# Side-chain swaps in a nanobody against 4a-hydroxytetrahydrobiopterin dehydratase

The starting design is a 122-residue nanobody that sits across helices and loops of its target, 4a-hydroxytetrahydrobiopterin dehydratase from Rhodobacterales. None of these binders has been made or tested: structures and binding effects alike are computed.

Target: MTTTRCGHDTPTLSRSEAKAFMAARLPDWILSENGQSIERRFDVKGFAKAVYLCNLATYLADKSGHHPDLQLGWGYFSIRYTTHDADNGAGGLSVVDLHAAETFDQAIA

Starting design: EVQLLESGGGEVQPGGSLRLSCAASGFTLSGRMNSWYRQAPGKQREWVSVIIPDDFPMYAESVKGRFTISRDNAKNTLYLQMSSLRAEDTAVYYCTSQTLGDRPSSPEDYYWGQGTLVTVKP

In silico complex, binder last:
């Protein structure tokens, strides 16, 4: 028997599955148009708060082993989750992304 | 030393129920992604269900509403409660355990059990 996995055999979510979860549990996050990622943007005062959120996201990512894409500037911070290894390396949105987003929301609550 | 042991398979009538168990030893299921897969004779292995930390489950569309995945961290055991079984559910069922990280690390990134046979009579 031959196994053809890249270390994470994670199925991708359909657009409808993702929307249902997000409506119930991630109302502040936006699903990308192609359904492969979720993102939340924060408008903040100054630069220091944006850097604080970036550092928190870094801590959570290193703790979990699942890393987002991060953007920040004066007055904003943006965080996006996707799973590059999902669907045997094709990439997409997975349960890990939903869980990571929920964990981030809980940490800033 | 590391082991996943499935049990609870067997023969069942259509519409019946079974509960599969997967006991982990040599490592801890908590903090990991734990899944059930199945492989029917002559078919490709297919994903059935997954649970990740804080008991966040997802299901393949073909089993949604009929199967329930759960994990008992105190017993270090993964479960699959199957109900309303159909002939097309006949397969060898495997449990798995994988890390949640997006970086390759080591051979213990994922483990597979030996499987347990579920037969739903025609």
């Amino acid at each position: 028997m031959t196994t053809t996995r890249c270390g994470h055999d994670t199925p991708t979510l359909s657009r409808s599955e993702a929307k249902a979860f997000m409506a119930a549990r991630l109302p502040d996050w936006i699903l990308s148009e192609n359904g492969q990622s979720i993102e939340r943007r924060f408008d903040v005062k100054g630069f220091a708060k944006a850097v604080y959120l970036c550092n928190l996201a870094t801590y959570l990512a290193d703790k979990s082993g699942h890393h987002p894409d991060l953007q920040l500037g004066w007055g904003y911070f943006s965080i996006r989750y996707t799973t590059h290894d999902a669907d045997n390396g094709a990439g997409g949105l997975s349960v890990v992304d939903l869980h990571a987003a929920e964990t981030f929301d809980q940490a800033i609550a | 030393e590391v082991q996943l042991l499935e049990s609870g398979g067997g023969e069942v009538q259509p519409g019946g129920s079974l509960r599969l168990s997967c006991a982990a030893s040599g490592f801890t299921l908590s903090g990991r992604m734990n899944s059930w897969y199945r492989q029917a004779p002559g078919k490709q292995r297919e994903w059935v269900s997954v649970i990740i930390p804080d008991d966040f489950p997802m299901y393949a569309e073909s089993v949604k509403g009929r199967f329930t995945i759960s994990r008992d961290n105190a017993k270090n055991t993964l479960y699959l409660q199957m109900s309303s079984l159909r002939a097309e559910d006949t397969a060898v069922y495997y449990c798995t355990s994988q890390t949640l990280g997006d970086r390759p690390s080591s051979p213990e990134d994922y483990y597979w059990g030996q499987g347990t046979l579920v037969t739903v009579k025609p």

Numbering is sequential along each chain, and residues are the binder's unless marked as the target's.

CDR2 covers a largely helical patch, with Val50 on target Val95, Ile52 on target Val95 and His99, Pro53 on target His99, Phe56 on target Phe21 and Arg25, and Met58 on target Leu13, Phe21 and Val95. Framework residues Tyr37, Trp47 and Trp112 meet the target's N-terminal loop at Asp9, Pro11 and Arg5, respectively. In CDR3, Asp102 hydrogen-bonds to target Gly65 and His67.

Each round is compared with the working design, the best so far.

## Round 1: Asp55Ser

Q: What does Asp55Ser do in CDR2?

A: The variant is predicted to bind more weakly and is dropped. Asp55 has no steady partner and the variant cannot be placed reliably, so contacts leave the loss unexplained.

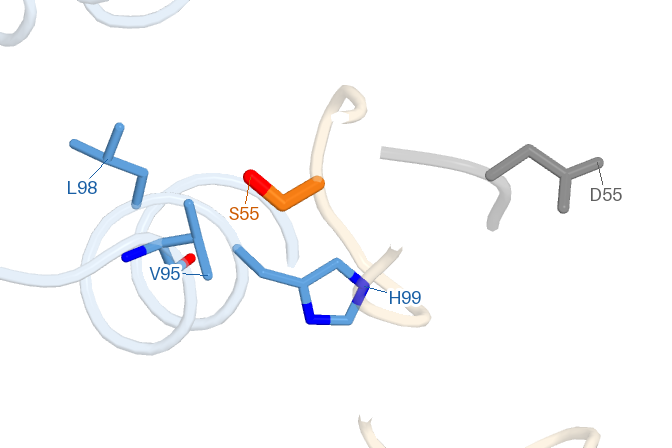
Asp55Ser near target Val95, Leu98 and His99, with the old side chain gray, the new one orange and target residues blue. In every panel, a dashed line is a polar contact in that particular model; the text goes by what most predictions agree on, which may be fewer bonds.

## Round 2: Met33Leu

Q: How does Met33Leu fare in CDR1?

A: Predicted binding weakens, so methionine stays. Met33 grazes target Thr10 and Val96. Branched leucine may fit these surroundings less easily, though its placement is uncertain.

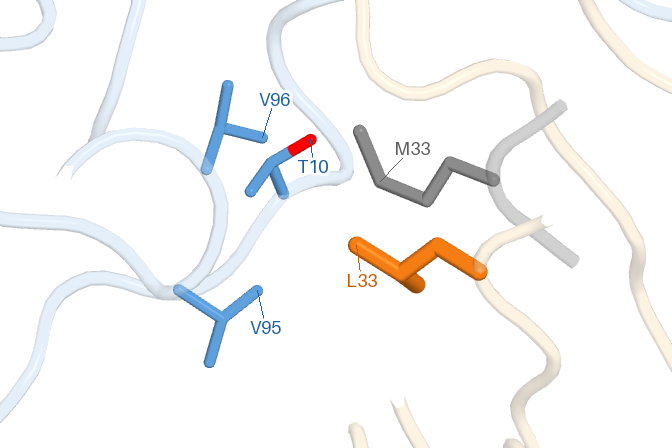
Met33Leu beside target Thr10, Val95 and Val96.

## Round 3: Ile52Tyr

Q: What follows from Ile52Tyr in CDR2?

A: It is expected to bind more weakly and is set aside. Isoleucine rests against target Val95 and His99, where a tyrosine ring may be too bulky. No dependable pose emerges.

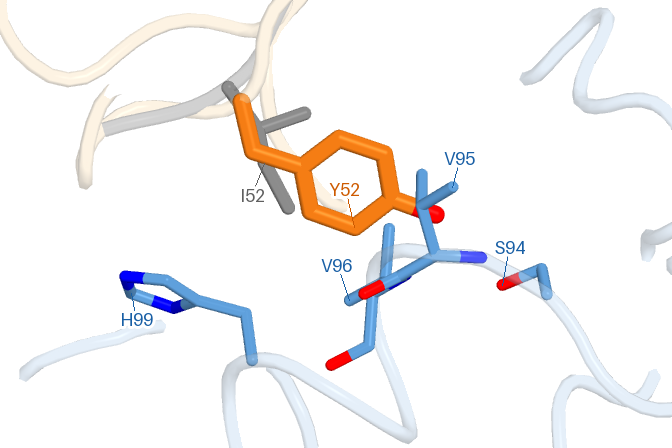
Ile52Tyr near target Val95, Val96 and His99.

## Round 4: Phe56Tyr

Q: What does adding a hydroxyl through Phe56Tyr do?

A: Modelled binding is weaker, and phenylalanine remains. Its ring lies against target Phe21 and Arg25. Burying a hydroxyl there could be costly, but the variant's pose is unresolved.

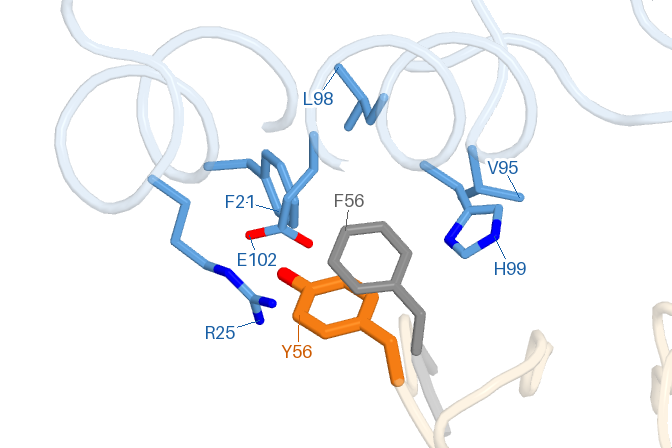
Phe56Tyr with target Phe21, Arg25, Leu98 and His99.

## Round 5: Gln98Glu

Q: How does Gln98Glu affect CDR3?

A: The swap is predicted to weaken binding and is discarded. Gln98 makes no lasting contact, and the variant has no clear placement. Repulsion from nearby target Asp9 is one possibility.

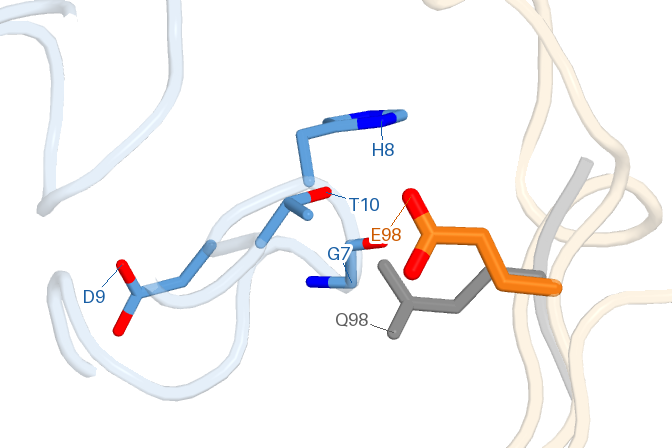
Gln98Glu beside target Gly7 through Thr10.

## Round 6: Gly101Thr and Asp102Lys

Q: What happens when Gly101Thr accompanies Asp102Lys?

A: The pair is computed to bind more weakly and is dropped. Gly101 skims target Ser64 through His66, while Asp102 bonds to target Gly65 and His67. Added bulk or reversed charge could disturb this fit; the new arrangement is uncertain.

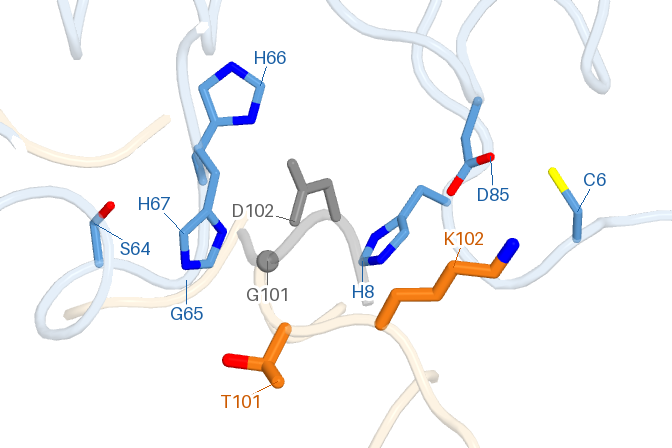
Gly101Thr and Asp102Lys near target Ser64 through His67.

## Round 7: Met58Lys and Gly101Ser

Q: What about Met58Lys with Gly101Ser?

A: Weaker binding is predicted, and neither is kept. Gly101 makes only light contact, whereas Met58 lies on hydrophobic target Leu13, Phe21 and Val95. A charge plausibly suits that patch poorly, though no reliable pose confirms it.

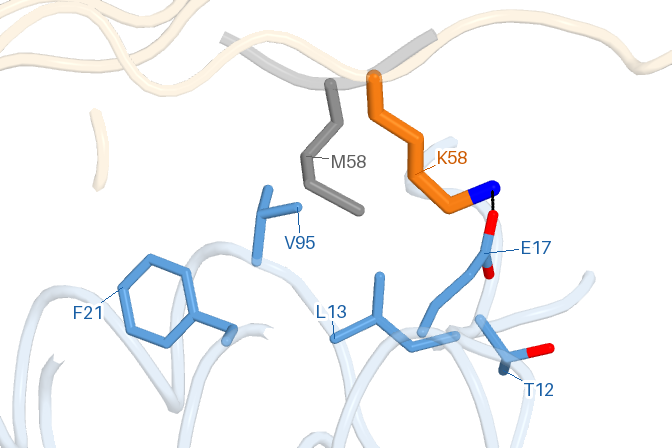
Met58Lys with target Leu13, Glu17, Phe21 and Val95.

## Round 8: Leu100Glu and Gly101Ala

Q: How do Leu100Glu and Gly101Ala fare together?

A: They are expected to weaken binding and are left out. Both original residues brush target Ser64 and His66, and Leu100 also reaches target Val96. With the pose unsettled, either charge or crowding could be responsible.

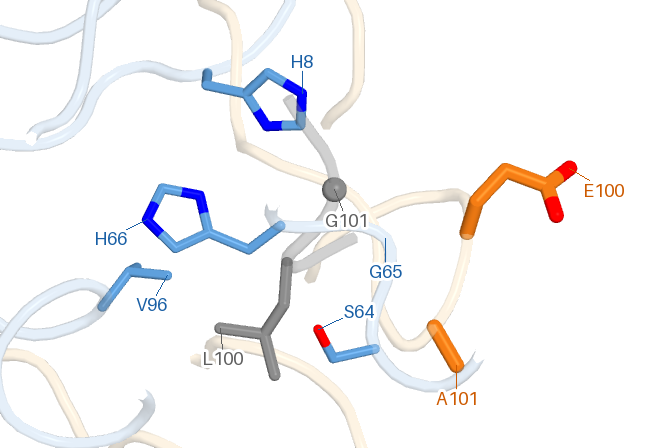
Leu100Glu and Gly101Ala near target Ser64, His66 and Val96.

## Round 9: Asp54Asn and Gly101Ala

Q: What if Gly101Ala comes with Asp54Asn?

A: This pair is also predicted to bind more weakly and is dropped. Asp54 has no regular target contact, and the variant's position is doubtful. Recurrence makes the alanine a suspect, but it is not tried alone.

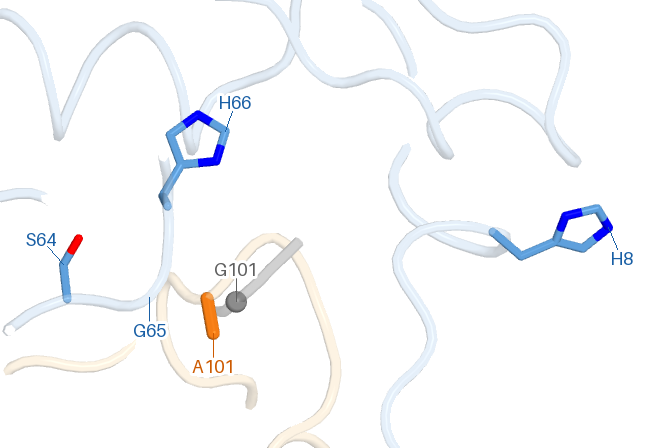
Gly101Ala beside target His8, Ser64, Gly65 and His66.

## Round 10: Met33His and Gln98Tyr

Q: What do the rings of Met33His and Gln98Tyr bring?

A: Computed binding weakens, so the starting design stands. Met33 only brushes the target, and Gln98 has no firm partner. Either ring might crowd the target's N-terminal loop, but neither is placed with confidence.

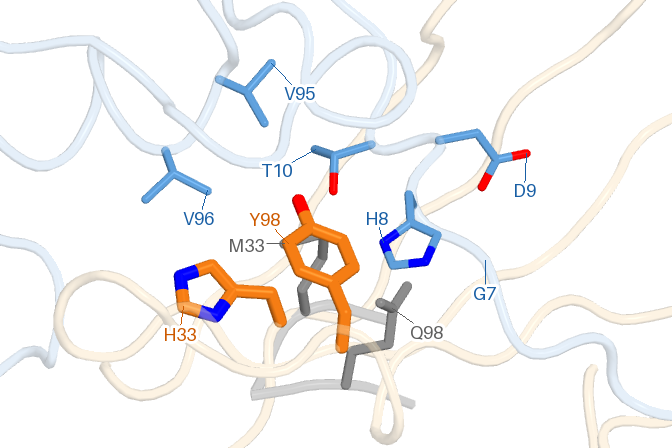
Met33His and Gln98Tyr near target Asp9, Thr10 and Val96.

## Round 11: Thr99Ile

Q: Does Thr99Ile in CDR3 alter binding?

A: Predicted binding is about the same, and threonine stays. Neither side chain steadily meets the target, so the added hydrophobic surface probably goes unused.

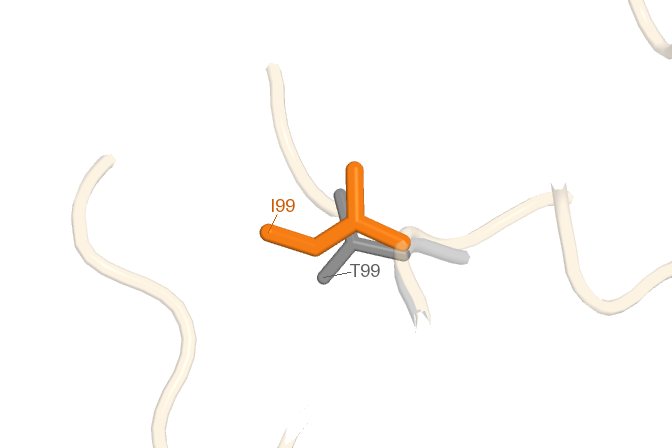
Thr99Ile, with no target residue close enough to draw.

## Round 12: Pro57Ile and Tyr110Gln

Q: What comes of Pro57Ile with Tyr110Gln?

A: The variant is predicted to bind more tightly, and both swaps enter the working design. Where Tyr110 has no steady contact, Gln110 hydrogen-bonds to the backbone of target Asp9, a natural role for an amide. Position 57 still lacks a partner, but its neighbours gain packing: Phe56 on target His99 and Met58 on target Leu98. Gln98 also bonds to target Thr10. Neither swap can take sole credit.

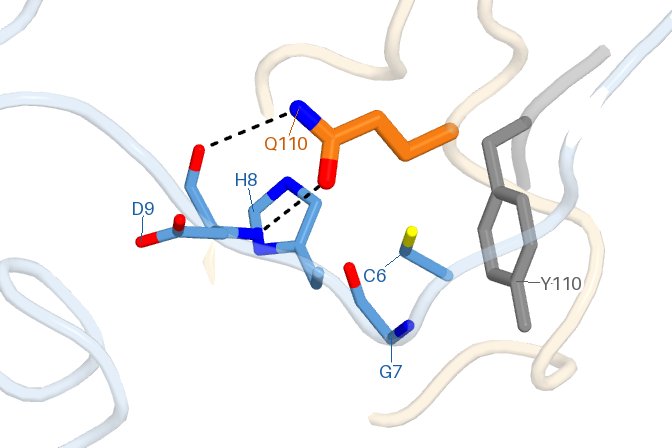
Tyr110Gln beside target Cys6 through Asp9.

## Round 13: Ile52Ser and Gly101Ser

Q: How does the design respond to Ile52Ser and Gly101Ser?

A: Expected binding hardly changes, and neither is adopted. Ser52 still meets target His99, and Ser101 still grazes target Ser64 and Gly65. Phe56 and Met58 lose target Val95, while Trp47 gains it and Asp54 bonds to target His99, perhaps compensating.

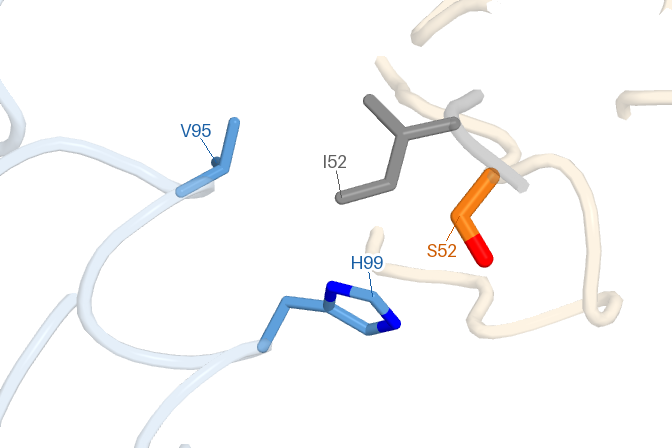
Ile52Ser with target Val95 and His99.

## Round 14: Pro53Asp

Q: What does Pro53Asp do in CDR2?

A: Predicted binding tightens, and Asp53 is carried forward. Proline only grazes target His99 in the working design, whereas aspartate hydrogen-bonds to it. A carboxylate is a good partner for a histidine ring, which may explain the gain. Removing proline may also help the loop adjust: the Asp55 backbone now bonds to target Arg25, although Met58 leaves target Leu13.

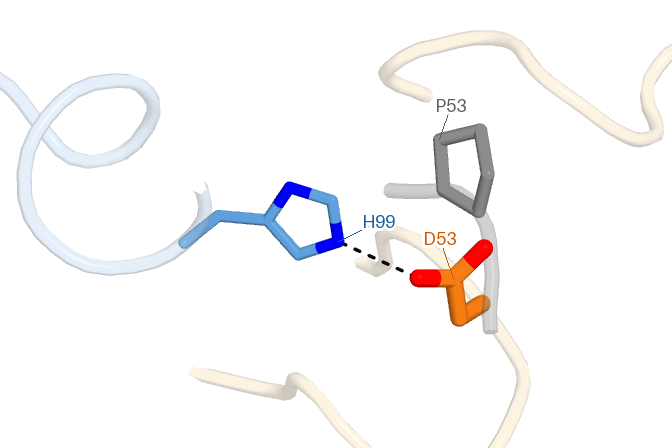
Pro53Asp beside target His99.

## Round 15: Asp53Asn and Tyr111Phe

Q: What is the effect of Asp53Asn with Tyr111Phe?

A: Modelled binding stays level, so neither is kept. Asn53 loses the hydrogen bond to target His99, while Phe111 gains a contact with target Thr4 and Met58 returns to target Leu13. The packing may offset the lost bond.

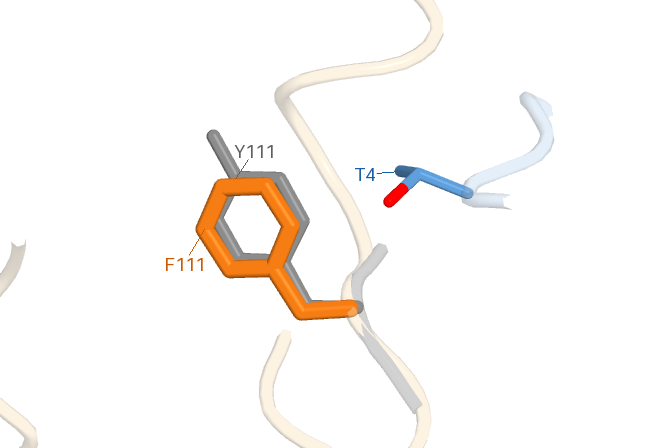
Tyr111Phe beside target Thr4.

## Round 16: Pro104Leu

Q: How does Pro104Leu fare in CDR3?

A: It is predicted to bind about as tightly and is not retained. Proline skims target Asp85; leucine's backbone bonds to target Gly7 and Asp85. Meanwhile Asp102 gives up bonds to the backbone of target Gly65 and His67 and engages target Thr83 and Asp85, apparently an even trade.

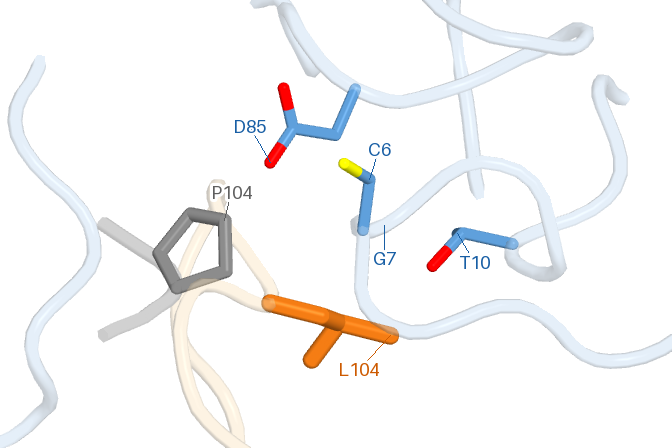
Pro104Leu near target Gly7 and Asp85.

## Round 17: Met33Leu and Pro104Arg

Q: What happens when Met33Leu joins Pro104Arg?

A: The pair is predicted to bind far more tightly, and both join the working design. Glancing contacts give way to packing, with Leu33 against hydrophobic target Val95 and the long Arg104 side chain against target His84. The pose shifts, bringing Tyr37 onto target Asp9 and Pro11 and letting Trp47 bond to the backbone of target Thr12.

Met33Leu alone weakens predicted binding in round 2, so leucine's effect may depend on the other swaps, or arginine may supply the gain.

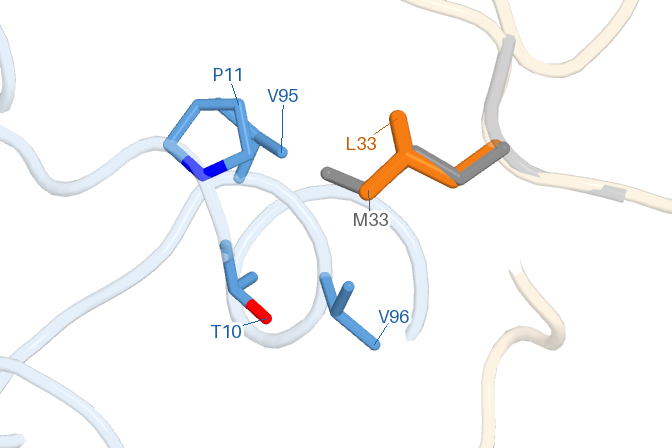
Met33Leu with target Thr10, Pro11, Val95 and Val96.

## Round 18: Phe56His and Gly101Tyr

Q: What do Phe56His and Gly101Tyr do together?

A: Binding is predicted to be far weaker, and both are discarded. Phe56 nestles among target Phe21, Val95, Leu98 and His99, while Gly101 skims target Ser64 through His66. Histidine may be too polar or tyrosine too large; no trustworthy pose distinguishes these.

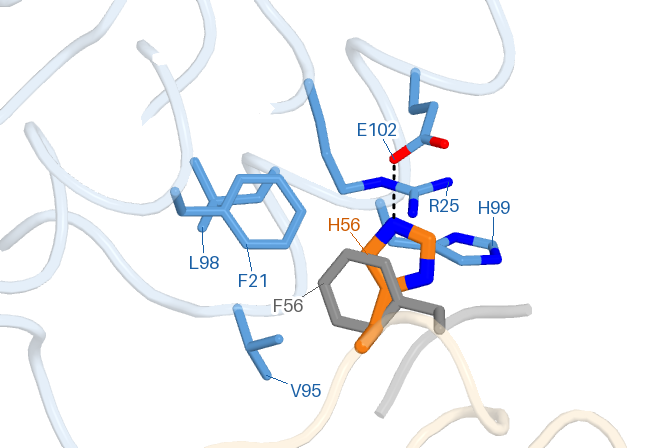
Phe56His among target Phe21, Val95, Leu98 and His99.

## Round 19: Leu33Gln and Asp53Leu

Q: What follows from Leu33Gln with Asp53Leu?

A: The variant is expected to bind far more weakly and is dropped. Polar Gln33 merely grazes target Val95, and nonpolar Leu53 cannot keep the hydrogen bond to target His99. The pose shifts, adding some packing elsewhere but costing Tyr37, Trp47 and Val50 contacts with the target's N-terminal loop. Either mismatch could contribute.

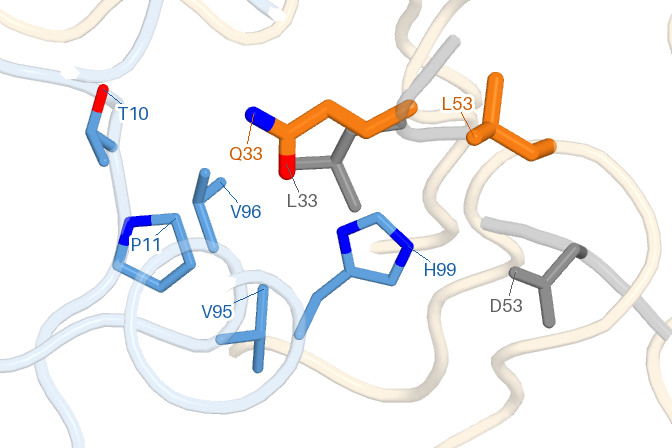
Leu33Gln and Asp53Leu near target Pro11, Val95 and His99.

## The final design

The best design comes from round 17 and carries Met33Leu, Pro53Asp, Pro57Ile, Pro104Arg and Tyr110Gln. It is predicted to bind far more tightly than the start, with a confidently modelled interface.

Final sequence: EVQLLESGGGEVQPGGSLRLSCAASGFTLSGRLNSWYRQAPGKQREWVSVIIDDDFIMYAESVKGRFTISRDNAKNTLYLQMSSLRAEDTAVYYCTSQTLGDRRSSPEDQYWGQGTLVTVKP

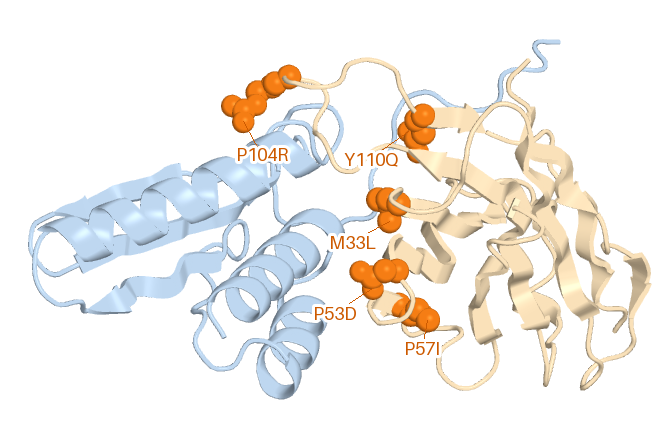
The final complex, with the target pale blue, the binder pale orange and the changed side chains as orange spheres.

## What this target wants

The predictions favor a hydrophobic centre, with Phe56 and Met58 over target Phe21, Val95 and Leu98. Val50 and, in the final combination, Leu33 also cover target Val95. At its edge, target His99 suits packing from Ile52 and a hydrogen-bond partner such as Asp53, the only swap to help on its own.

Along the target's N-terminal loop, they favor aromatic Tyr37, Trp47 and Trp112, the amides of Gln98 and Gln110, and a salt bridge from Arg45 to target Asp9. Long side chains at Arg103 and Arg104 reach target Asp85 and His84.

The predictions argue against tyrosine at 52 or 56, serine at 55 and glutamate at 98. Paired swaps suggest, less firmly, keeping 33 and 58 nonpolar and 53 polar, and avoiding bulk at 101, where glycine is the safest choice.